# Substitutions in an antibody against a Candolleomyces DRBM domain-containing protein

A helix-borne tryptophan lies where both chains of the starting antibody meet their target, a DRBM domain-containing protein from Candolleomyces. Every structure described here, and every gain, loss or tie in binding, came from computation rather than measurement.

Target sequence: MKFNNAAQRIFGSTARPVVIVQETNDREKRWSAEARVLSQSGDDLVGQGSAAKKQKAKDIAAKAGIEWLRSQYPLVNLSGV

Starting antibody Fv: VH: QVQLVQSGAEVKKPGSSVKVSCKASGGTSIVSYTSWVRQAPGQGLEWMGWIIDRNGTTNYAQKFQGRVIITADESSNTAYMELNSLKSEDTAVYYCAKTYYYLQRGSSLSTPKIEEIWGQGTMVTVSS VL: DIVLTQTPLSLPVSLGDQASISCRSSQSLVTSFGVNNLHWYLQKPGQSPKLLIYKASNRASGVPDRFSGSGSGTDFTLKISRVEAEDLGVYFCSQWGQDPTITFGAGTKLELK

This is the structural model for those sequences.
Amino acid sequence: MKFNNAAQRIFGSTARPVVIVQETNDREKRWSAEARVLSQSGDDLVGQGSAAKKQKAKDIAAKAGIEWLRSQYPLVNLSGV
Amino acid sequence: QVQLVQSGAEVKKPGSSVKVSCKASGGTSIVSYTSWVRQAPGQGLEWMGWIIDRNGTTNYAQKFQGRVIITADESSNTAYMELNSLKSEDTAVYYCAKTYYYLQRGSSLSTPKIEEIWGQGTMVTVSS
Amino acid sequence: DIVLTQTPLSLPVSLGDQASISCRSSQSLVTSFGVNNLHWYLQKPGQSPKLLIYKASNRASGVPDRFSGSGSGTDFTLKISRVEAEDLGVYFCSQWGQDPTITFGAGTKLELK
Repeated sequence: MKFNNAAQRIFGSTARPVVIVQETNDREKRWSAEARVLSQSGDDLVGQGSAAKKQKAKDIAAKAGIEWLRSQYPLVNLSGV
Repeated sequence: QVQLVQSGAEVKKPGSSVKVSCKASGGTSIVSYTSWVRQAPGQGLEWMGWIIDRNGTTNYAQKFQGRVIITADESSNTAYMELNSLKSEDTAVYYCAKTYYYLQRGSSLSTPKIEEIWGQGTMVTVSS
Repeated sequence: DIVLTQTPLSLPVSLGDQASISCRSSQSLVTSFGVNNLHWYLQKPGQSPKLLIYKASNRASGVPDRFSGSGSGTDFTLKISRVEAEDLGVYFCSQWGQDPTITFGAGTKLELK
């Protein structure tokens, strides 16, 4: 997963990437996903997404997470992730 | 409080090399970078390169590619900058700087907090 | 390379004045999430540079609120609402580009009239 690779390059083993998904009552956005980075001190939201299909919601959140990380950590080379 | 302590001043002949050390005391972070920046007398700041502390990945300014080697020894919390084939134009104060990124807890996207600490500088004089 | 052009190069002031320093980038520094990786430093006489503002508008820890940064893309401004003696020195803008290079402006010397 490209999001996991991006997080690994920035944080290594000190923080763990995860994509969390929950079902909603909205037919068109049935699934809501969050890309997060978990560390000993807590967690940080880095991306969000919603879609009718579960995997698509996760993919949207993960892609947004990569782009947010790229924006905030410009010195880490994230090409090829 | 984090402090960066650099090795002492050096006087070098053209064609030789110099290796400057930068030791951090205290401070830890999930993400940190060490940059090397020099300042010739009466001049501005010139970036030489950086290293990602935890994995050793480097990037060098094109002007210094092939002449500079930046390394880090995580066990001693020390970074090094070696500049080869010295010229009189390399006379400058050489600084190390560490940039720390801190995660912000929360339910919304937020900019990571940045802290940056600089060493005291190391004067390197290259005289023919 | 990205070129940063600072104006003015010298800024004479009286204590208590407002001060404004400009930095113009040869290329846009804004990312797709609207993040501007443009930073400001102060180097006081005989001292190492110190980070003042990161990502255009965020004050570093311990920096007084009389310092503010603004701008986006190619044009950036550092403002000091009331200059104090401890603010004198040389101000540099710096960029951290997506091709992970770092460059500095030539500097602006803030000095007493």

Numbering is sequential along each chain. Antibody residues are marked VH or VL, and all others belong to the target. Each mutant was built on the current lead, initially the starting Fv, and compared with it.

## VL threonine 31 to asparagine

VL Thr31, in CDR-L1, hydrogen-bonded to Ser71 and rested against it. With asparagine there, predicted binding got much worse. No reliable pose emerged, though the result suggests that the short threonine fitted this helix better than a longer amide.

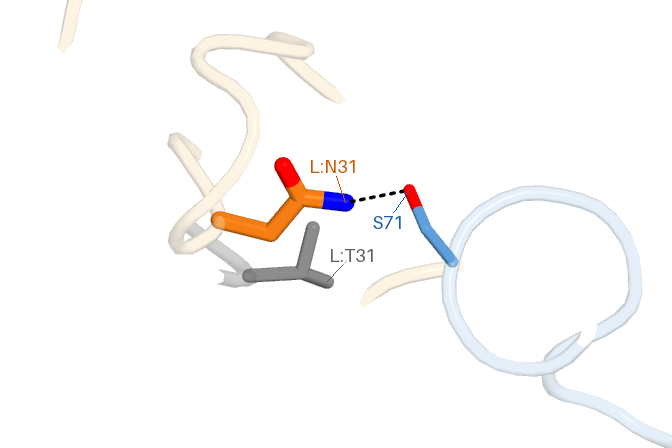
VL threonine 31 to asparagine beside Ser71, with the old side chain gray, the new one orange and target residues blue. These views use one predicted model apiece and draw its polar contacts as dashes; some don't hold up in repeat predictions, and the text doesn't count them.

## VH leucine 109 to isoleucine and VL phenylalanine 33 to isoleucine

VH Leu109, in CDR-H3, touched the strand residues Leu45 and Val46 as well as Trp68, while VL Phe33 lay against Glu67 and Trp68. Predicted affinity improved, and this mutant became the current lead.

Both isoleucines kept those contacts, with VH Ile109 adding Gly47 and VL Ile33 adding Ser71. Hydrogen bonds also appeared from VL Ser32 to Glu67 and from the VH Ser110 backbone to Trp68. Branched aliphatic groups may have fitted more closely, but neither substitution could be credited alone.

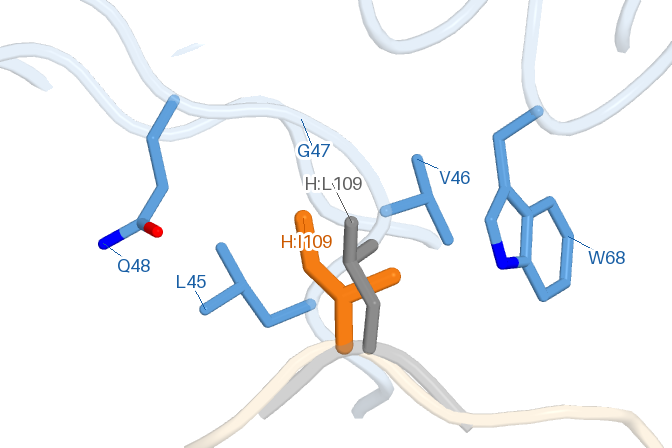
VH leucine 109 to isoleucine, with Leu45, Val46, Gly47 and Trp68.

## VL isoleucine 33 to glutamine and VL lysine 55 to glutamate

VL Ile33 covered Glu67, Trp68 and Ser71, and VL Lys55, in CDR-L2, hydrogen-bonded to the side chain and backbone of Gln72. This mutant ended up binding far worse in the prediction and had no dependable pose. Losing a nonpolar cover for Trp68 or a hydrogen-bond donor for Gln72 could each have been responsible.

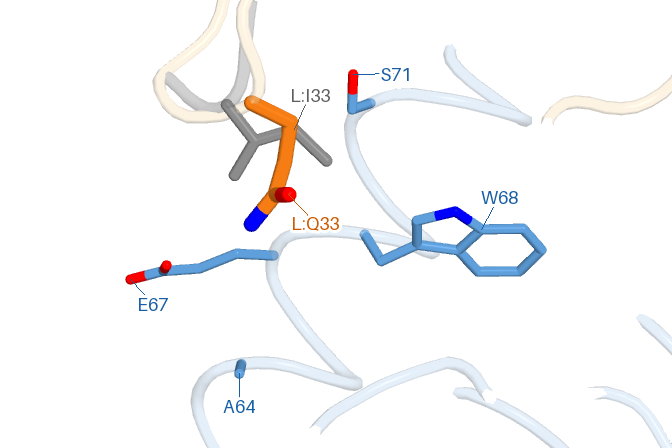
VL isoleucine 33 to glutamine, with Glu67, Trp68 and Ser71.

## VH tyrosine 101 to glycine and VL serine 32 to arginine

VH Tyr101, in CDR-H3, leaned on Tyr73, and VL Ser32 hydrogen-bonded to Glu67. The pair was predicted to underperform the current lead by a wide margin. The complex could not be modelled with confidence. Glycine removed an aromatic contact and may have loosened the loop, while arginine may have been too bulky despite its complementary charge.

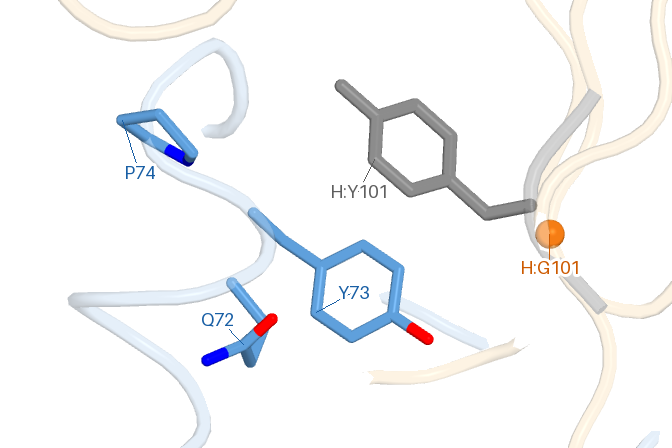
VH tyrosine 101 to glycine, with Gln72, Tyr73 and Pro74.

## VH tyrosine 33 to tryptophan

VH Tyr33, in CDR-H1, touched the loop residues Leu75 and Val76. Relative to the current lead, tryptophan greatly weakened the computed association. It kept only Leu75, and VH Arg54 lost a hydrogen bond to the Arg9 backbone. The larger ring probably fitted poorly and disturbed its neighbours.

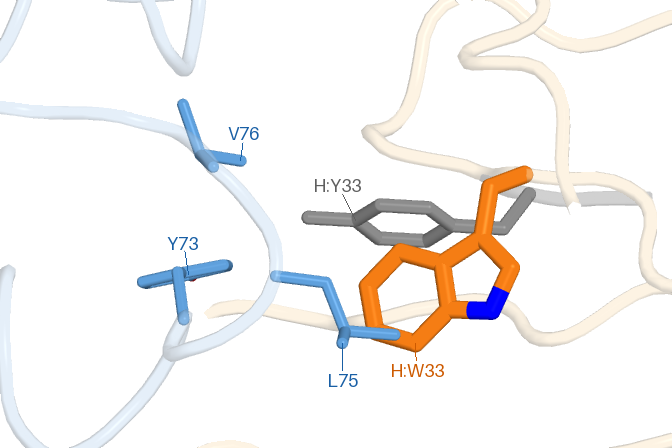
VH tyrosine 33 to tryptophan, with Tyr73, Leu75 and Val76.

## VH proline 112 to valine

VH Pro112, in CDR-H3, nestled among Trp68, Gln72 and Tyr73. The valine mutant was predicted to stick to the target far better, and it became the current lead.

Valine kept the same partners, but the surrounding loop gained contacts: VH Leu103 reached Trp68, VH Arg105 hydrogen-bonded to the Asp43 backbone, and VH Ser110 to Asp44. A few others faded, including the bond from VL Lys55 to the Gln72 backbone. Removing proline's backbone constraint plausibly let CDR-H3 settle against the strand while preserving nonpolar packing.

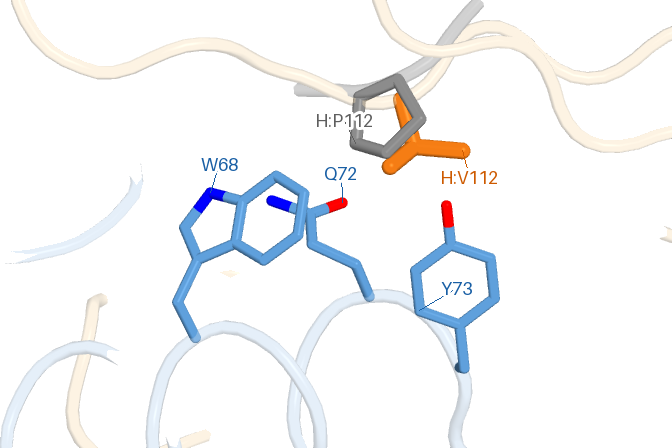
VH proline 112 to valine, with Trp68, Gln72 and Tyr73.

## VH serine 108 to glycine and VL aspartate 99 to serine

VH Ser108 only grazed Leu45 and Gln48, and VL Asp99, in CDR-L3, had no consistent partner. With these substitutions, predicted binding got better, and both were carried forward in the current lead.

VH Gly108 brushed Leu45 and VL Ser99 brushed Leu75. Elsewhere, VH Ile52 gained Val76 and VL Asn37 lost Pro74. These small changes did not clearly explain the gain.

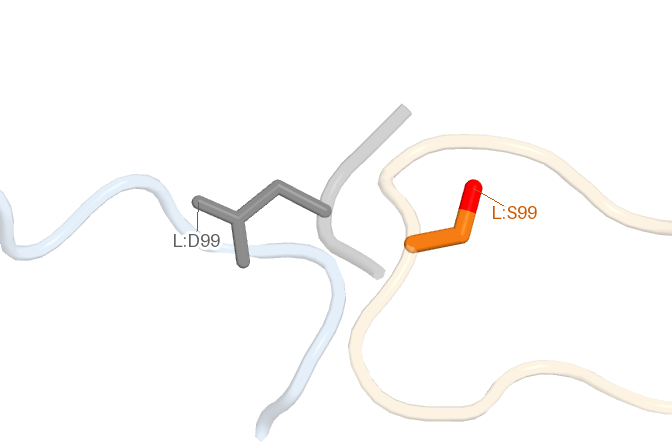
VL aspartate 99 to serine, with the old binder overlaid on the new pose and no target residue near enough to draw.

## VL isoleucine 33 to leucine and VL asparagine 37 to arginine

VL Ile33 now touched Trp68 and Ser71, while VL Asn37 hydrogen-bonded to the Ser71 backbone. Predicted affinity worsened. VL Leu33 kept both partners and added Glu67, whereas VL Arg37 traded the hydrogen bond for contact with Pro74. That lost bond was a plausible cause, although the substitutions were not tested separately.

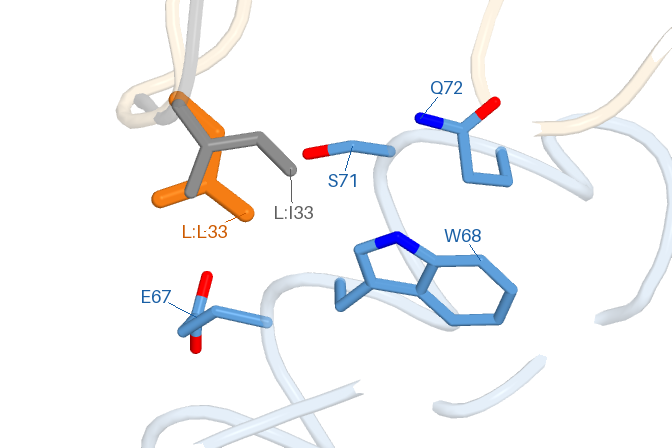
VL isoleucine 33 to leucine, with Glu67, Trp68 and Ser71.

## VH isoleucine 52 to phenylalanine and VL serine 32 to alanine

VH Ile52, in CDR-H2, touched Val76, and VL Ser32 still hydrogen-bonded to Glu67. This mutant was expected to bind about as well as the current lead, which was retained.

VH Phe52 additionally reached Ile10, and VH Tyr33 and VH Arg54 made new hydrogen bonds to the target backbone. VL Ala32 could not bond to Glu67. Gains and losses may have cancelled, or neither mattered much.

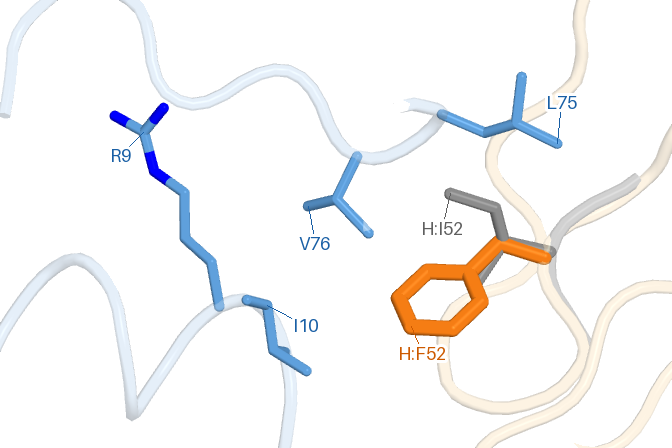
VH isoleucine 52 to phenylalanine, with Ile10, Leu75 and Val76.

## VH arginine 105 to asparagine

VH Arg105 hydrogen-bonded to the backbones of Ser41 and Asp43, touched Gly42 and formed a salt bridge with Asp44. The asparagine mutant roughly matched the current lead in predicted binding and was not adopted. Only a hydrogen bond from its backbone to Asp44 replaced that network. Perhaps the arginine's contacts were worth little because water competes well for such polar groups.

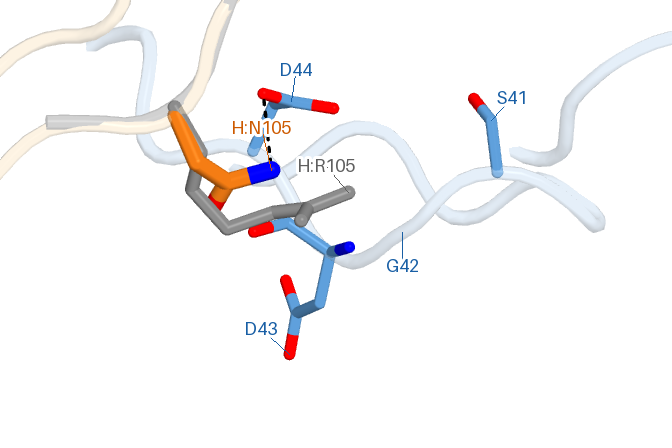
VH arginine 105 to asparagine, with Ser41, Gly42, Asp43 and Asp44.

## VH leucine 103 to proline and VL valine 30 to leucine

VH Leu103 lay against Phe11, Asp44 and Trp68, while VL Val30 had no lasting target contact. The pair left the computed association essentially unaltered, and the current lead stood.

VH Pro103 kept only Asp44, and VL Leu30 remained uninvolved. New contacts from VH Ile30 to Phe11 and from VH Arg105 to Ser41 and Asp43 may have compensated.

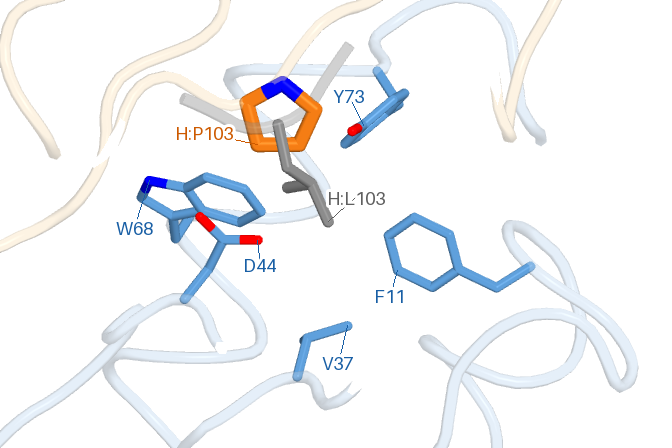
VH leucine 103 to proline, with Phe11, Asp44 and Trp68.

## VH leucine 103 to glutamine

The same leucine, between Phe11, Asp44 and Trp68, was next replaced alone. The glutamine mutant was predicted to stick less well than the current lead. It touched Asp44 and hydrogen-bonded to Tyr73, but lost Phe11 and Trp68. Since the proline mutant had lost those too without penalty, the cost may instead have come from placing a polar amide among aromatic rings.

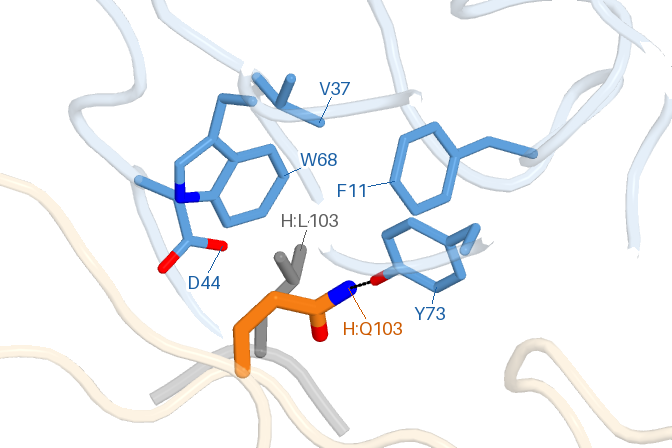
VH leucine 103 to glutamine, with Phe11, Asp44, Trp68 and Tyr73.

## VH isoleucine 109 to leucine and VL threonine 31 to valine

VH Ile109 lay along Leu45, Val46 and Gly47, and VL Thr31 hydrogen-bonded to Ser71. Here, predicted binding got worse. VH Leu109 kept all those strand contacts, while VL Val31, threonine's shape without its hydroxyl, only skimmed Arg70 and Ser71. The missing hydrogen bond was a likely contributor, though the leucine may have shared the cost.

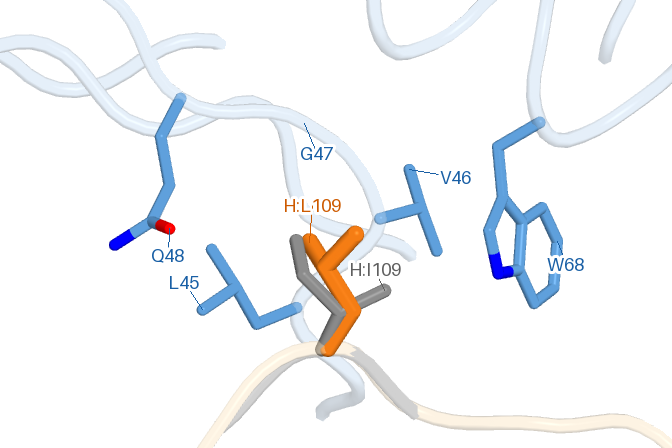
VH isoleucine 109 to leucine, with Leu45, Val46 and Gly47.

## VH serine 110 to asparagine

VH Ser110 touched and hydrogen-bonded to Asp44, while its backbone bonded to Trp68 and the Leu45 backbone. Predicted affinity worsened sharply. Asparagine kept all these interactions, so its own contacts did not explain the drop. Its extra bulk may have shifted the antibody, since VH Leu103 lost Phe11 and VH Ile52 lost Val76, although milder outcomes had shown the same losses.

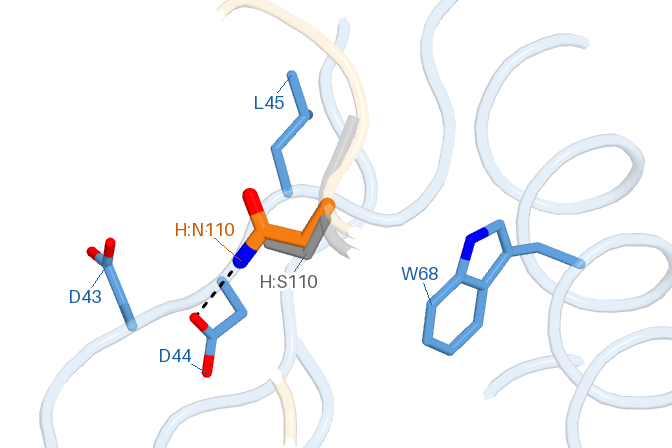
VH serine 110 to asparagine, with Asp44, Leu45 and Trp68.

## VH serine 110 to asparagine and VH valine 112 to aspartate

VH Ser110 linked Asp44, Leu45 and Trp68, and VH Val112 sat among Trp68, Gln72 and Tyr73. This mutant ended up binding far worse in the prediction, with no trustworthy pose. Asparagine alone had already been damaging, so aspartate's share was uncertain, but a charge between aromatic rings was probably unfavorable.

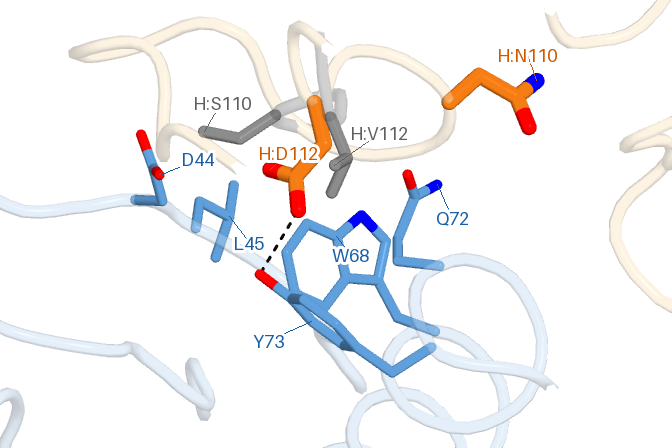
VH serine 110 to asparagine and VH valine 112 to aspartate, with Asp44, Leu45, Trp68, Gln72 and Tyr73.

## VH isoleucine 109 to aspartate

VH Ile109 covered the strand from Leu45 to Gly47. The aspartate mutant was predicted to fall far short of the current lead. It made no stable target contact, VH Ser110 lost its backbone pairing with Leu45, and VH Arg105 lost its bond to Asp43. A carboxylate probably could not settle on this nonpolar stretch near Asp43 and Asp44, loosening the adjoining loop.

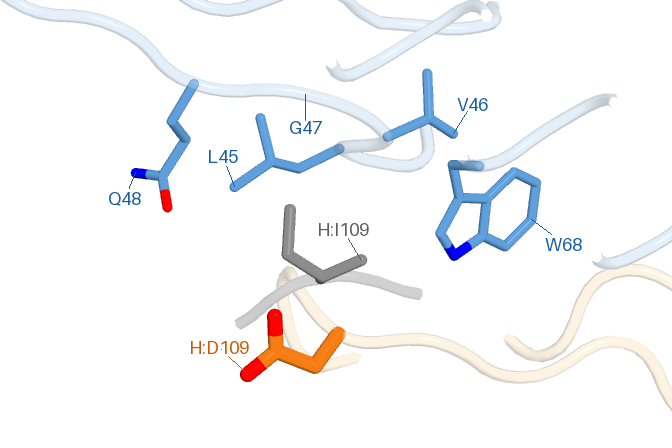
VH isoleucine 109 to aspartate, with Leu45, Val46 and Gly47.

## The resulting antibody

The best design carried VH Gly108, VH Ile109, VH Val112, VL Ile33 and VL Ser99. It was predicted to bind far better than the starting Fv, with a confidently modelled interface.

Final sequence: VH: QVQLVQSGAEVKKPGSSVKVSCKASGGTSIVSYTSWVRQAPGQGLEWMGWIIDRNGTTNYAQKFQGRVIITADESSNTAYMELNSLKSEDTAVYYCAKTYYYLQRGSGISTVKIEEIWGQGTMVTVSS VL: DIVLTQTPLSLPVSLGDQASISCRSSQSLVTSIGVNNLHWYLQKPGQSPKLLIYKASNRASGVPDRFSGSGSGTDFTLKISRVEAEDLGVYFCSQWGQSPTITFGAGTKLELK

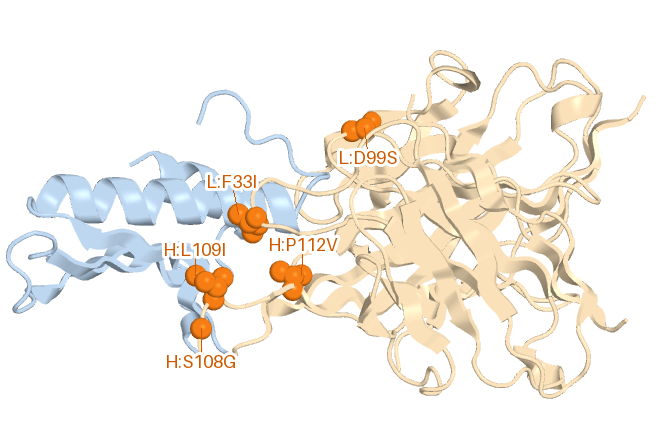
The whole final complex, with the target pale blue, the antibody pale orange and side chains that differ from the start as orange spheres.

## What this target wants from a binder

The predictions favored compact nonpolar side chains around Trp68 and the neighbouring strand. Valine at VH 112, against Trp68, Gln72 and Tyr73, gave the clearest individual gain, and isoleucines at VH 109 and VL 33 helped as a pair. A small serine at VH 110 suited Asp44 while its backbone paired with Leu45.

Along the helix, the favored designs kept hydrogen bonds from VL Thr31 and VL Asn37 to Ser71 and from VL Lys55 to Gln72, with VH Tyr101 against Tyr73. Of these, only VL 31 was changed alone. Beside Leu75, tyrosine was preferred at VH 33.

The predictions argued against aspartate at VH 109 and probably VH 112, glutamine at VH 103, asparagine at VH 110 or VL 31, and tryptophan at VH 33. The salt bridge from VH Arg105 appeared dispensable, and added contacts alone did not guarantee better predicted binding.